# Shaping a helical minibinder against a DUF2147 protein

A lone histidine sits among threonines, a valine and a glutamine on the strands of our target, a DUF2147 domain-containing protein. Near it lie a charged patch and a leucine-rich loop, and facing this site is a helical minibinder of 88 residues. Every structure and binding outcome here is computed, not measured.

Target sequence: MQNTARTLHRALFCAGLLAATLSAGPTRAAPPDPIVGVWEQVDEDGDVGALIALKERGGTIEGVIVKLFPAPGEPPNPVCSACLGALHNAPLLGLTVVDGLRRTKERYEGGSILDPDTGETYQLTAVLAAGNRSLQVHAYRGVSLLGRTQQWRRAANQPRS

Starting binder: GEQDLRETRQDMRDTVQILAQGQALLKKKKAIHKAAVGAGDKRKAARVHREIKQLQADIGYFASLYEALTREEARDIAEVAEERRRRQ

Structure prediction before any mutation:
Amino acid sequence: MQNTARTLHRALFCAGLLAATLSAGPTRAAPPDPIVGVWEQVDEDGDVGALIALKERGGTIEGVIVKLFPAPGEPPNPVCSACLGALHNAPLLGLTVVDGLRRTKERYEGGSILDPDTGETYQLTAVLAAGNRSLQVHAYRGVSLLGRTQQWRRAANQPRS
Amino acid sequence: GEQDLRETRQDMRDTVQILAQGQALLKKKKAIHKAAVGAGDKRKAARVHREIKQLQADIGYFASLYEALTREEARDIAEVAEERRRRQ
């Protein structure tokens, strides 16, 4: 019985999209967005399903699976058999699962998260907490009250690659 | 500006409403769980217990969202005050 972070998601009604107004000119080196780093994806049972590296790319934040924790007897190199199109049978390791997330002042919104167990994509919002050591991740489709929330924890040891 | 402040405040009101609805539903589910335990209905008790855990996580998310919105409101208030000074 393996439901690694498998979530059937429903939803939140804070769908405010930031109207992107410009960034002008080169800036001095800004510190990375506090969401950047490696996070333990923790399901509601407290099990770590993966390490997800969140990084800035092209004005948004993306998340890539950088480590997996298969149970004994599970394939060591699982693939996204349920994914559609070019992602069909893509290895889970290295798969982009968070895409298009954008910081709106004190919260993160406008992004999506892919559930590689079902191949389904959900709307994603998130809030940093506990001094940026915790990330409250809310995934939903349509109505927010049917969504699912996970608490991701900043990983103590960061994978180098 | 003033539009940002109005939007933040609307989001805060919506979040309070969601939290109130979540707490009311949690109270109902806890009563259902207690009744299922008392009746020896182990399958229903386990199912409702999982629903309670999920709902508690969602309530926690919206509580954290509300805290973030209070910080946004403080920034929006300061920005409105500065914009008004610049228009004078």

Each round mutates the binder, beginning from the running best, and only improvements are carried forward.

## Round 1: D4→H + D11→L

Q: Is binding impaired by D4→H + D11→L?

A: Yes, predicted binding is severely impaired. On the binder's first helix, D4 grazes target K105, while D11 forms a salt bridge with target R107. With both acids replaced, the binder has no reliable placement. Losing charge complementarity is a plausible cause, though we cannot separate the two mutations.

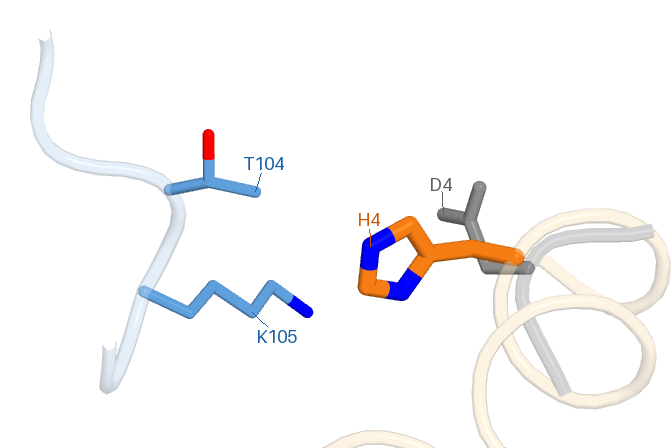
Binder D4→H near target T104 and K105, with the old side chain gray, the new one orange and target residues blue. Only one of the repeated predictions is pictured each time, with dashes for its possible hydrogen bonds; the text follows the consensus of the predictions, so the two can differ.

## Round 2: Y61→M

Q: Would Y61→M hurt how this binder sticks to the target?

A: Yes, it is predicted to hurt badly. Y61, on the binder's second helix, lies against target T125, A126, V127, Q136, H138 and T149, and hydrogen bonds to T125. Methionine offers neither a flat ring nor a hydroxyl, which may explain why no convincing complex emerges.

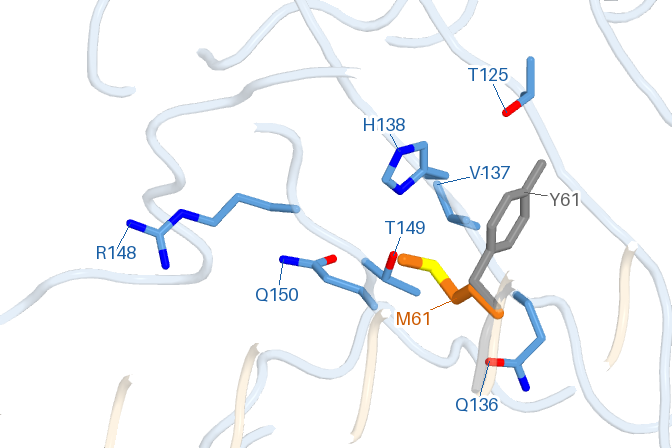
Binder Y61→M, laid onto the earlier pose, near target T125, Q136, H138 and T149.

## Round 3: Y61→H

Q: How does Y61→H change affinity for the target?

A: It probably lowers it sharply, and the binder's position becomes uncertain. Histidine keeps an aromatic ring, but a smaller, more polar one. Presumably it cannot both cover the strands and reach target T125 as tyrosine does.

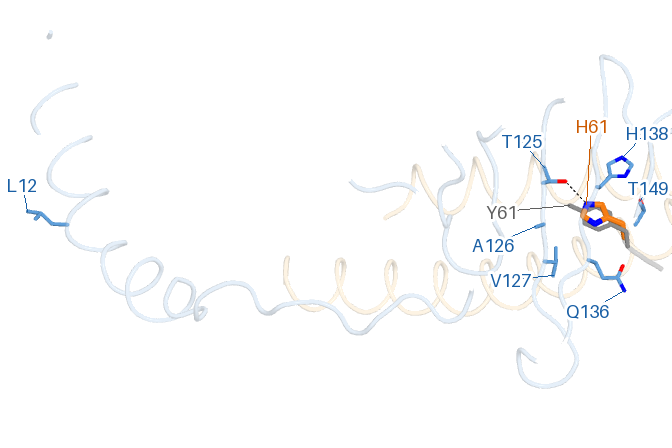
Binder Y61→H near target T125, V127, Q136 and H138.

## Round 4: I18→K

Q: Is binding impaired by I18→K?

A: Not at all; predicted binding is enhanced. On the binder's first helix, I18 only brushes target L145, whereas K18 rests against it. Lysine's long hydrocarbon stem may reach the leucine more easily. Binder D58 also gains a hydrogen bond to the backbone of target G147. This becomes the running best.

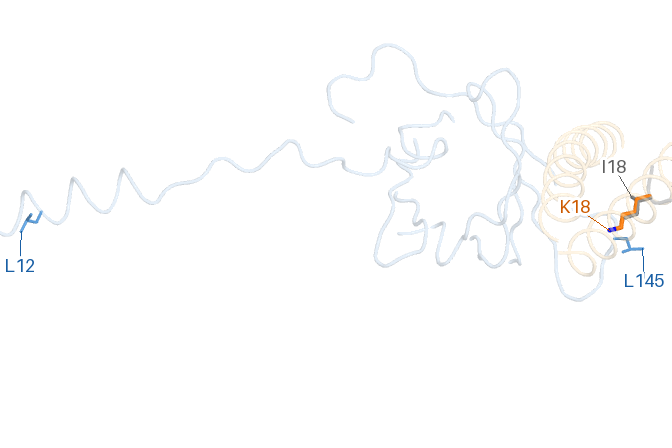
Binder I18→K with target L12 and L145.

## Round 5: R75→N

Q: Would R75→N weaken the binder's hold?

A: No, the prediction shows no real effect. R75, on the binder's second helix, makes a salt bridge with target E106, which the shorter, neutral asparagine scarcely reaches. That bridge appears dispensable, but with nothing gained, the running best stands.

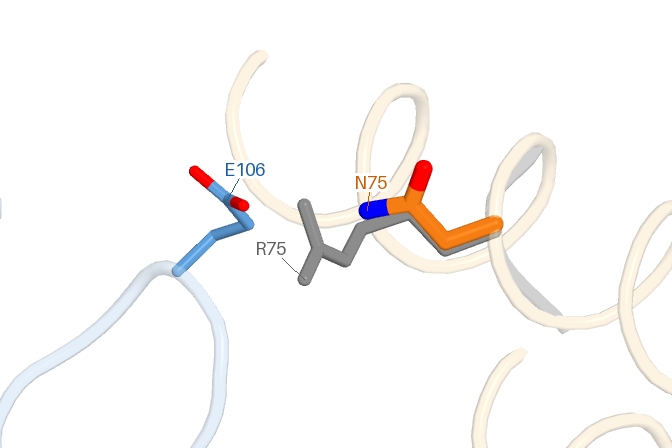
Binder R75→N beside target E106.

## Round 6: R71→N

Q: How does R71→N change affinity?

A: It is predicted to lower it. Binder R71, a helical turn from R75, both leans on target E106 and forms a salt bridge with it. Asparagine keeps the packing but loses the bridge, suggesting that charge matters here. Bridges to the same glutamate need not be equally valuable. R71 stays.

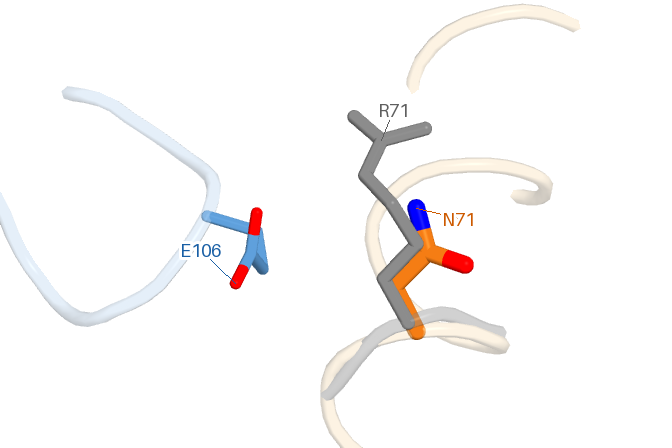
Binder R71→N beside target E106.

## Round 7: K53→H

Q: Does binding suffer with K53→H?

A: No, modelled binding is preserved. K53, on the binder's second helix, pairs with target D45, while histidine finds no lasting partner. Salt bridges often contribute little when water competes for the charges, as may happen here. The mutation is not kept.

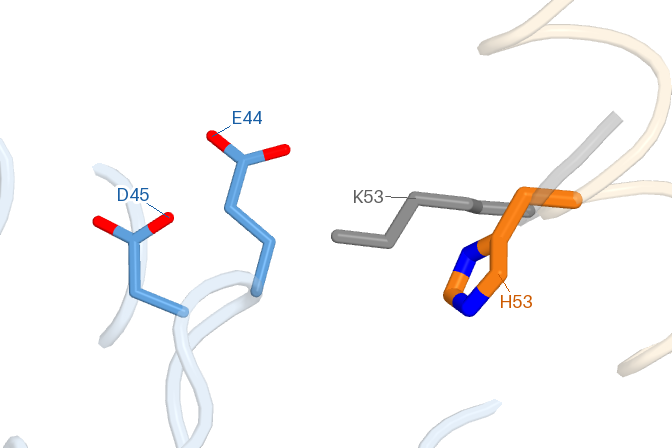
Binder K53→H near target E44 and D45.

## Round 8: S64→L + R75→Q

Q: Would S64→L + R75→Q hurt how the binder sticks?

A: No, it is actually expected to help. On the binder's second helix, S64 only skims target V127 and Q136, while the larger, nonpolar leucine settles against target A129 and Q136. Binder Q75 replaces the salt bridge to target E106 with a hydrogen bond.

Elsewhere, binder Y61 gains packing against target T125, binder L69 meets target R107, and binder E79 pairs with target K105. Leucine filling spare room is a tempting explanation, but neither mutation is tested alone. Both enter the running best.

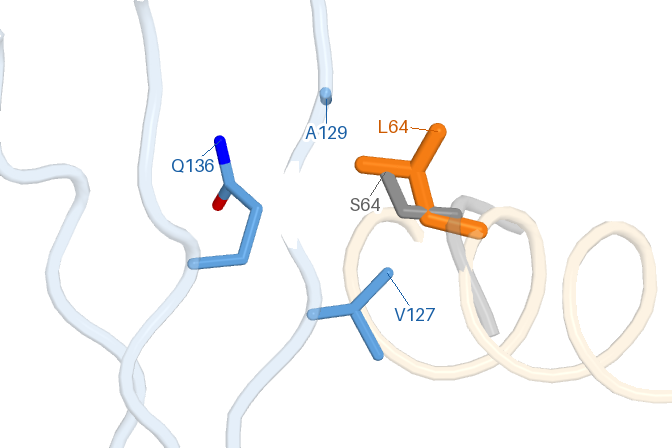
Binder S64→L near target V127, A129 and Q136.

## Round 9: K18→V + L65→H

Q: What does K18→V + L65→H do to affinity?

A: Predicted affinity falls. Binder K18, by now only lightly touching target S144, L145 and L146, gives way to a valine that nestles against both leucines. On the binder's second helix, L65 spans target R107 and V127, but histidine retains only R107.

Binder L64 also loses target A129, although binder Y61 gains a hydrogen bond to the target's A126 backbone and binder A68 meets target R107. Poorer nonpolar packing at position 65 may be responsible, but the pair leaves that open. Neither is kept.

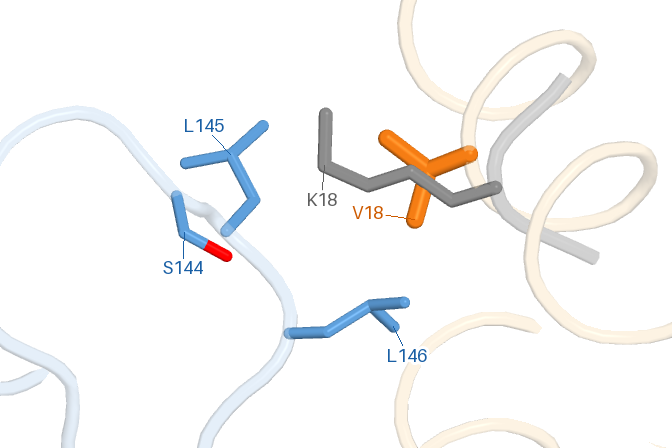
Binder K18→V near target S144, L145 and L146.

## Round 10: R71→H + E72→W

Q: Is binding impaired by R71→H + E72→W?

A: Yes, heavily in the prediction, which yields no dependable complex. Binder R71 pairs with target E106, while binder E72 pairs with target R107 and lies against target K105 and E106. The mutations remove complementary charges and add bulk, and either could contribute.

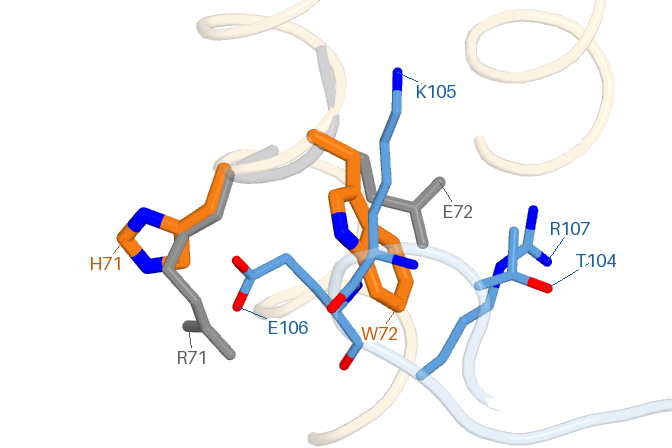
Binder R71→H + E72→W, laid onto the earlier pose, near target T104, K105, E106 and R107.

## Round 11: I52→V

Q: Would I52→V loosen the binder's grip?

A: No, little change is expected. Neither side chain at this second-helix position keeps in contact with the target. Binder D58 loses its packing and backbone hydrogen bond with target G147, apparently at little cost. The running best keeps I52.

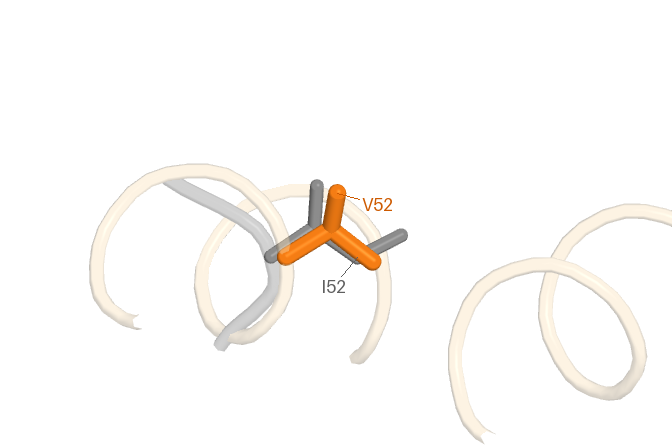
Binder I52→V, with no target residue close enough to draw.

## Round 12: L65→R

Q: How does L65→R change affinity for the target?

A: Computed affinity drops steeply, and the binder finds no clear seat. Its leucine normally rests on target V127 and R107. Arginine would put a positive charge beside a nonpolar valine and another arginine, probably a poor match for both.

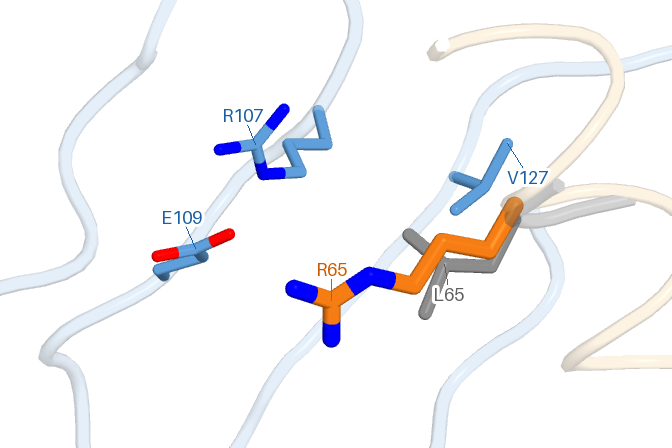
Binder L65→R near target R107, E109 and V127.

## Round 13: Y61→E

Q: Is binding weakened by Y61→E?

A: Yes, predicted binding is far weaker, with no trustworthy arrangement of the partners. Glutamate can accept hydrogen bonds, but it lacks tyrosine's broad face, and burying its charge near target A126 and V127 is likely costly.

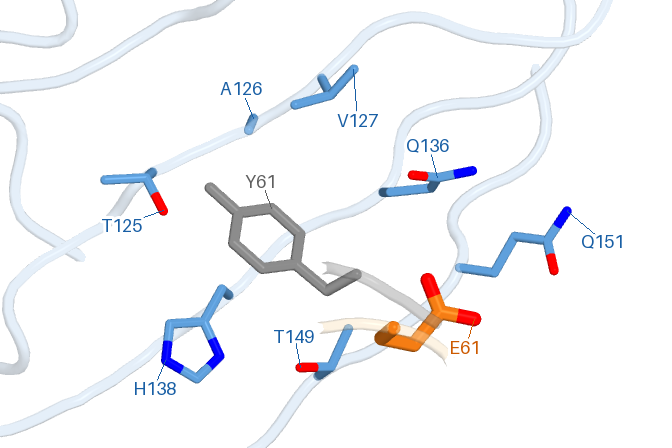
Binder Y61→E near target T125, A126, V127 and H138.

## Round 14: Y61→W

Q: Would Y61→W hurt how this binder sticks?

A: Yes, it is predicted to hurt greatly. Tryptophan touches the same target residues as tyrosine and even hydrogen bonds to target T125, so its own contacts do not explain the loss.

Look at the neighbours: binder L65 loses target R107 and V127, and binder D58 stops packing against target G147, although binder A68 gains target V127. The larger ring may keep the rest of the helix from seating well.

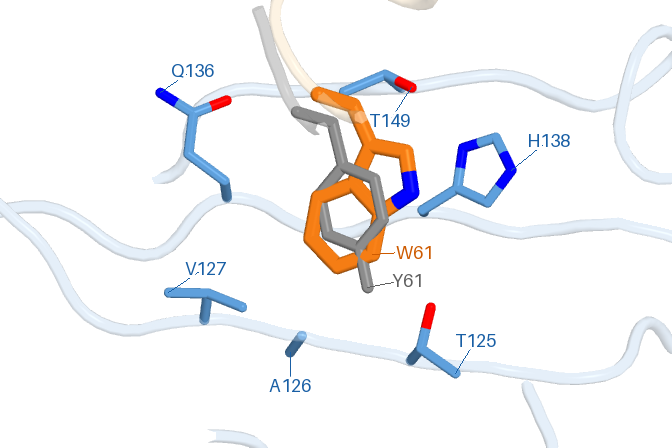
Binder Y61→W near target T125, V127, H138 and T149.

## Round 15: A68→S

Q: How does affinity respond to A68→S?

A: It is expected to fall. A68, on the binder's second helix, sits against target E106, and serine keeps that contact while adding a hydrogen bond to its backbone. Yet binder D58 loses its hold on target G147, and binder L65 leaves target V127. The new bond may come at the price of a shifted helix. Alanine stays.

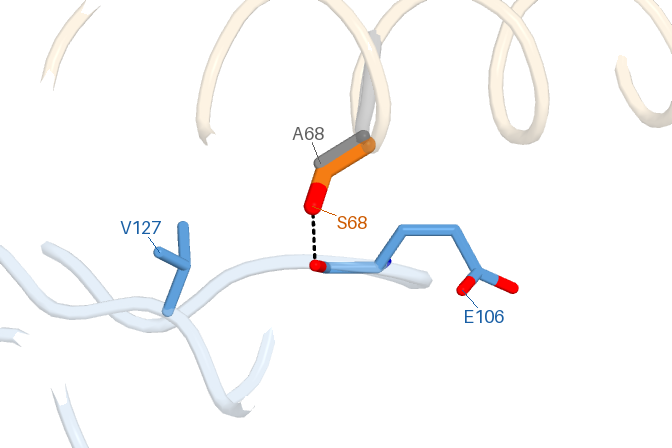
Binder A68→S near target E106 and V127, with the old binder laid onto the new pose.

## Round 16: Y61→L

Q: Is binding impaired by Y61→L?

A: Yes, modelled binding is greatly impaired, and no credible placement remains. Leucine is nonpolar, but it is branched rather than flat and cannot hydrogen bond to target T125. Hydrophobicity alone seems insufficient on these strands.

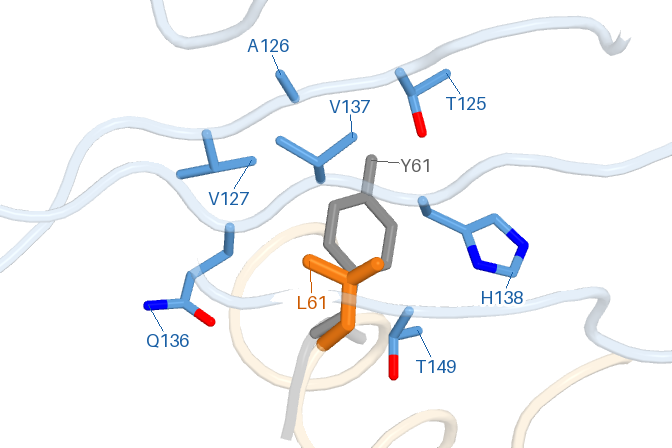
Binder Y61→L near target T125, V127, Q136 and H138.

## Round 17: D58→N

Q: Would D58→N hurt the binder's hold on the target?

A: No, it is predicted to help. D58, on the binder's second helix, hydrogen bonds to the target's G147 and T149 backbones and T149 side chain. Asparagine keeps these bonds, adds another to the target's L145 backbone, and packs against target H138 instead of G147. Its amide can donate hydrogen bonds where aspartate only accepts, which plausibly suits the loop's carbonyls.

Nearby, binder Q54 and Y61 gain hydrogen bonds to the backbones of target G147 and A126, respectively, and binder L55 meets target L145, though binder L64 loses target A129. The mutation is kept.

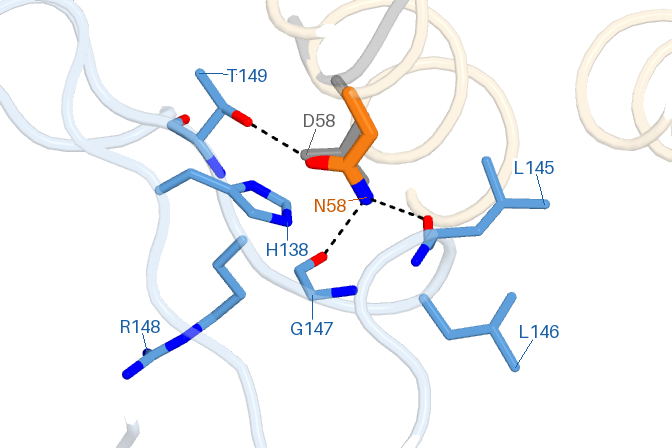
Binder D58→N near target H138, L145, G147 and T149.

## The resulting design

The overall best carries I18→K + D58→N + S64→L + R75→Q. It is predicted to bind far better than the start, with a confidently modelled interface.

Final binder: GEQDLRETRQDMRDTVQKLAQGQALLKKKKAIHKAAVGAGDKRKAARVHREIKQLQANIGYFALLYEALTREEAQDIAEVAEERRRRQ

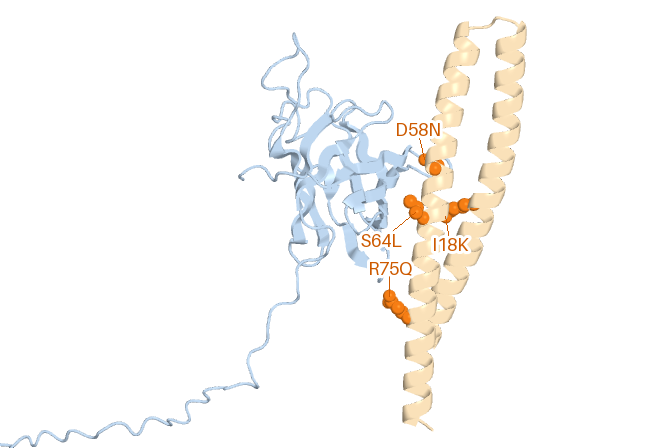
The whole final complex, target pale blue and binder pale orange, with side chains that differ from the start as orange spheres.

## What this target wants

The predictions favor a helix that lays tyrosine at binder position 61 across the target's strands, by T125, V127 and H138. Methionine, histidine, glutamate, tryptophan and leucine all fare far worse, suggesting that size, shape and hydrogen bonding must match together. Around it, they favor asparagine at binder position 58 for the target's loop backbone, leucine at 65 and a small alanine at 68. Lysine at binder position 18 helps, as does leucine at 64 combined with glutamine at 75.

At the charged patch, the favored designs keep binder R71 opposite target E106, and binder D11 and E72 opposite target R107, although those acids are only changed alongside other mutations. The salt bridges from binder positions 53 and 75 appear optional.

The predictions argue against replacing the tyrosine, putting a positive charge at binder position 65, or stripping the charges that face the patch. They also suggest judging any new hydrogen bond together with the neighbouring contacts it may cost.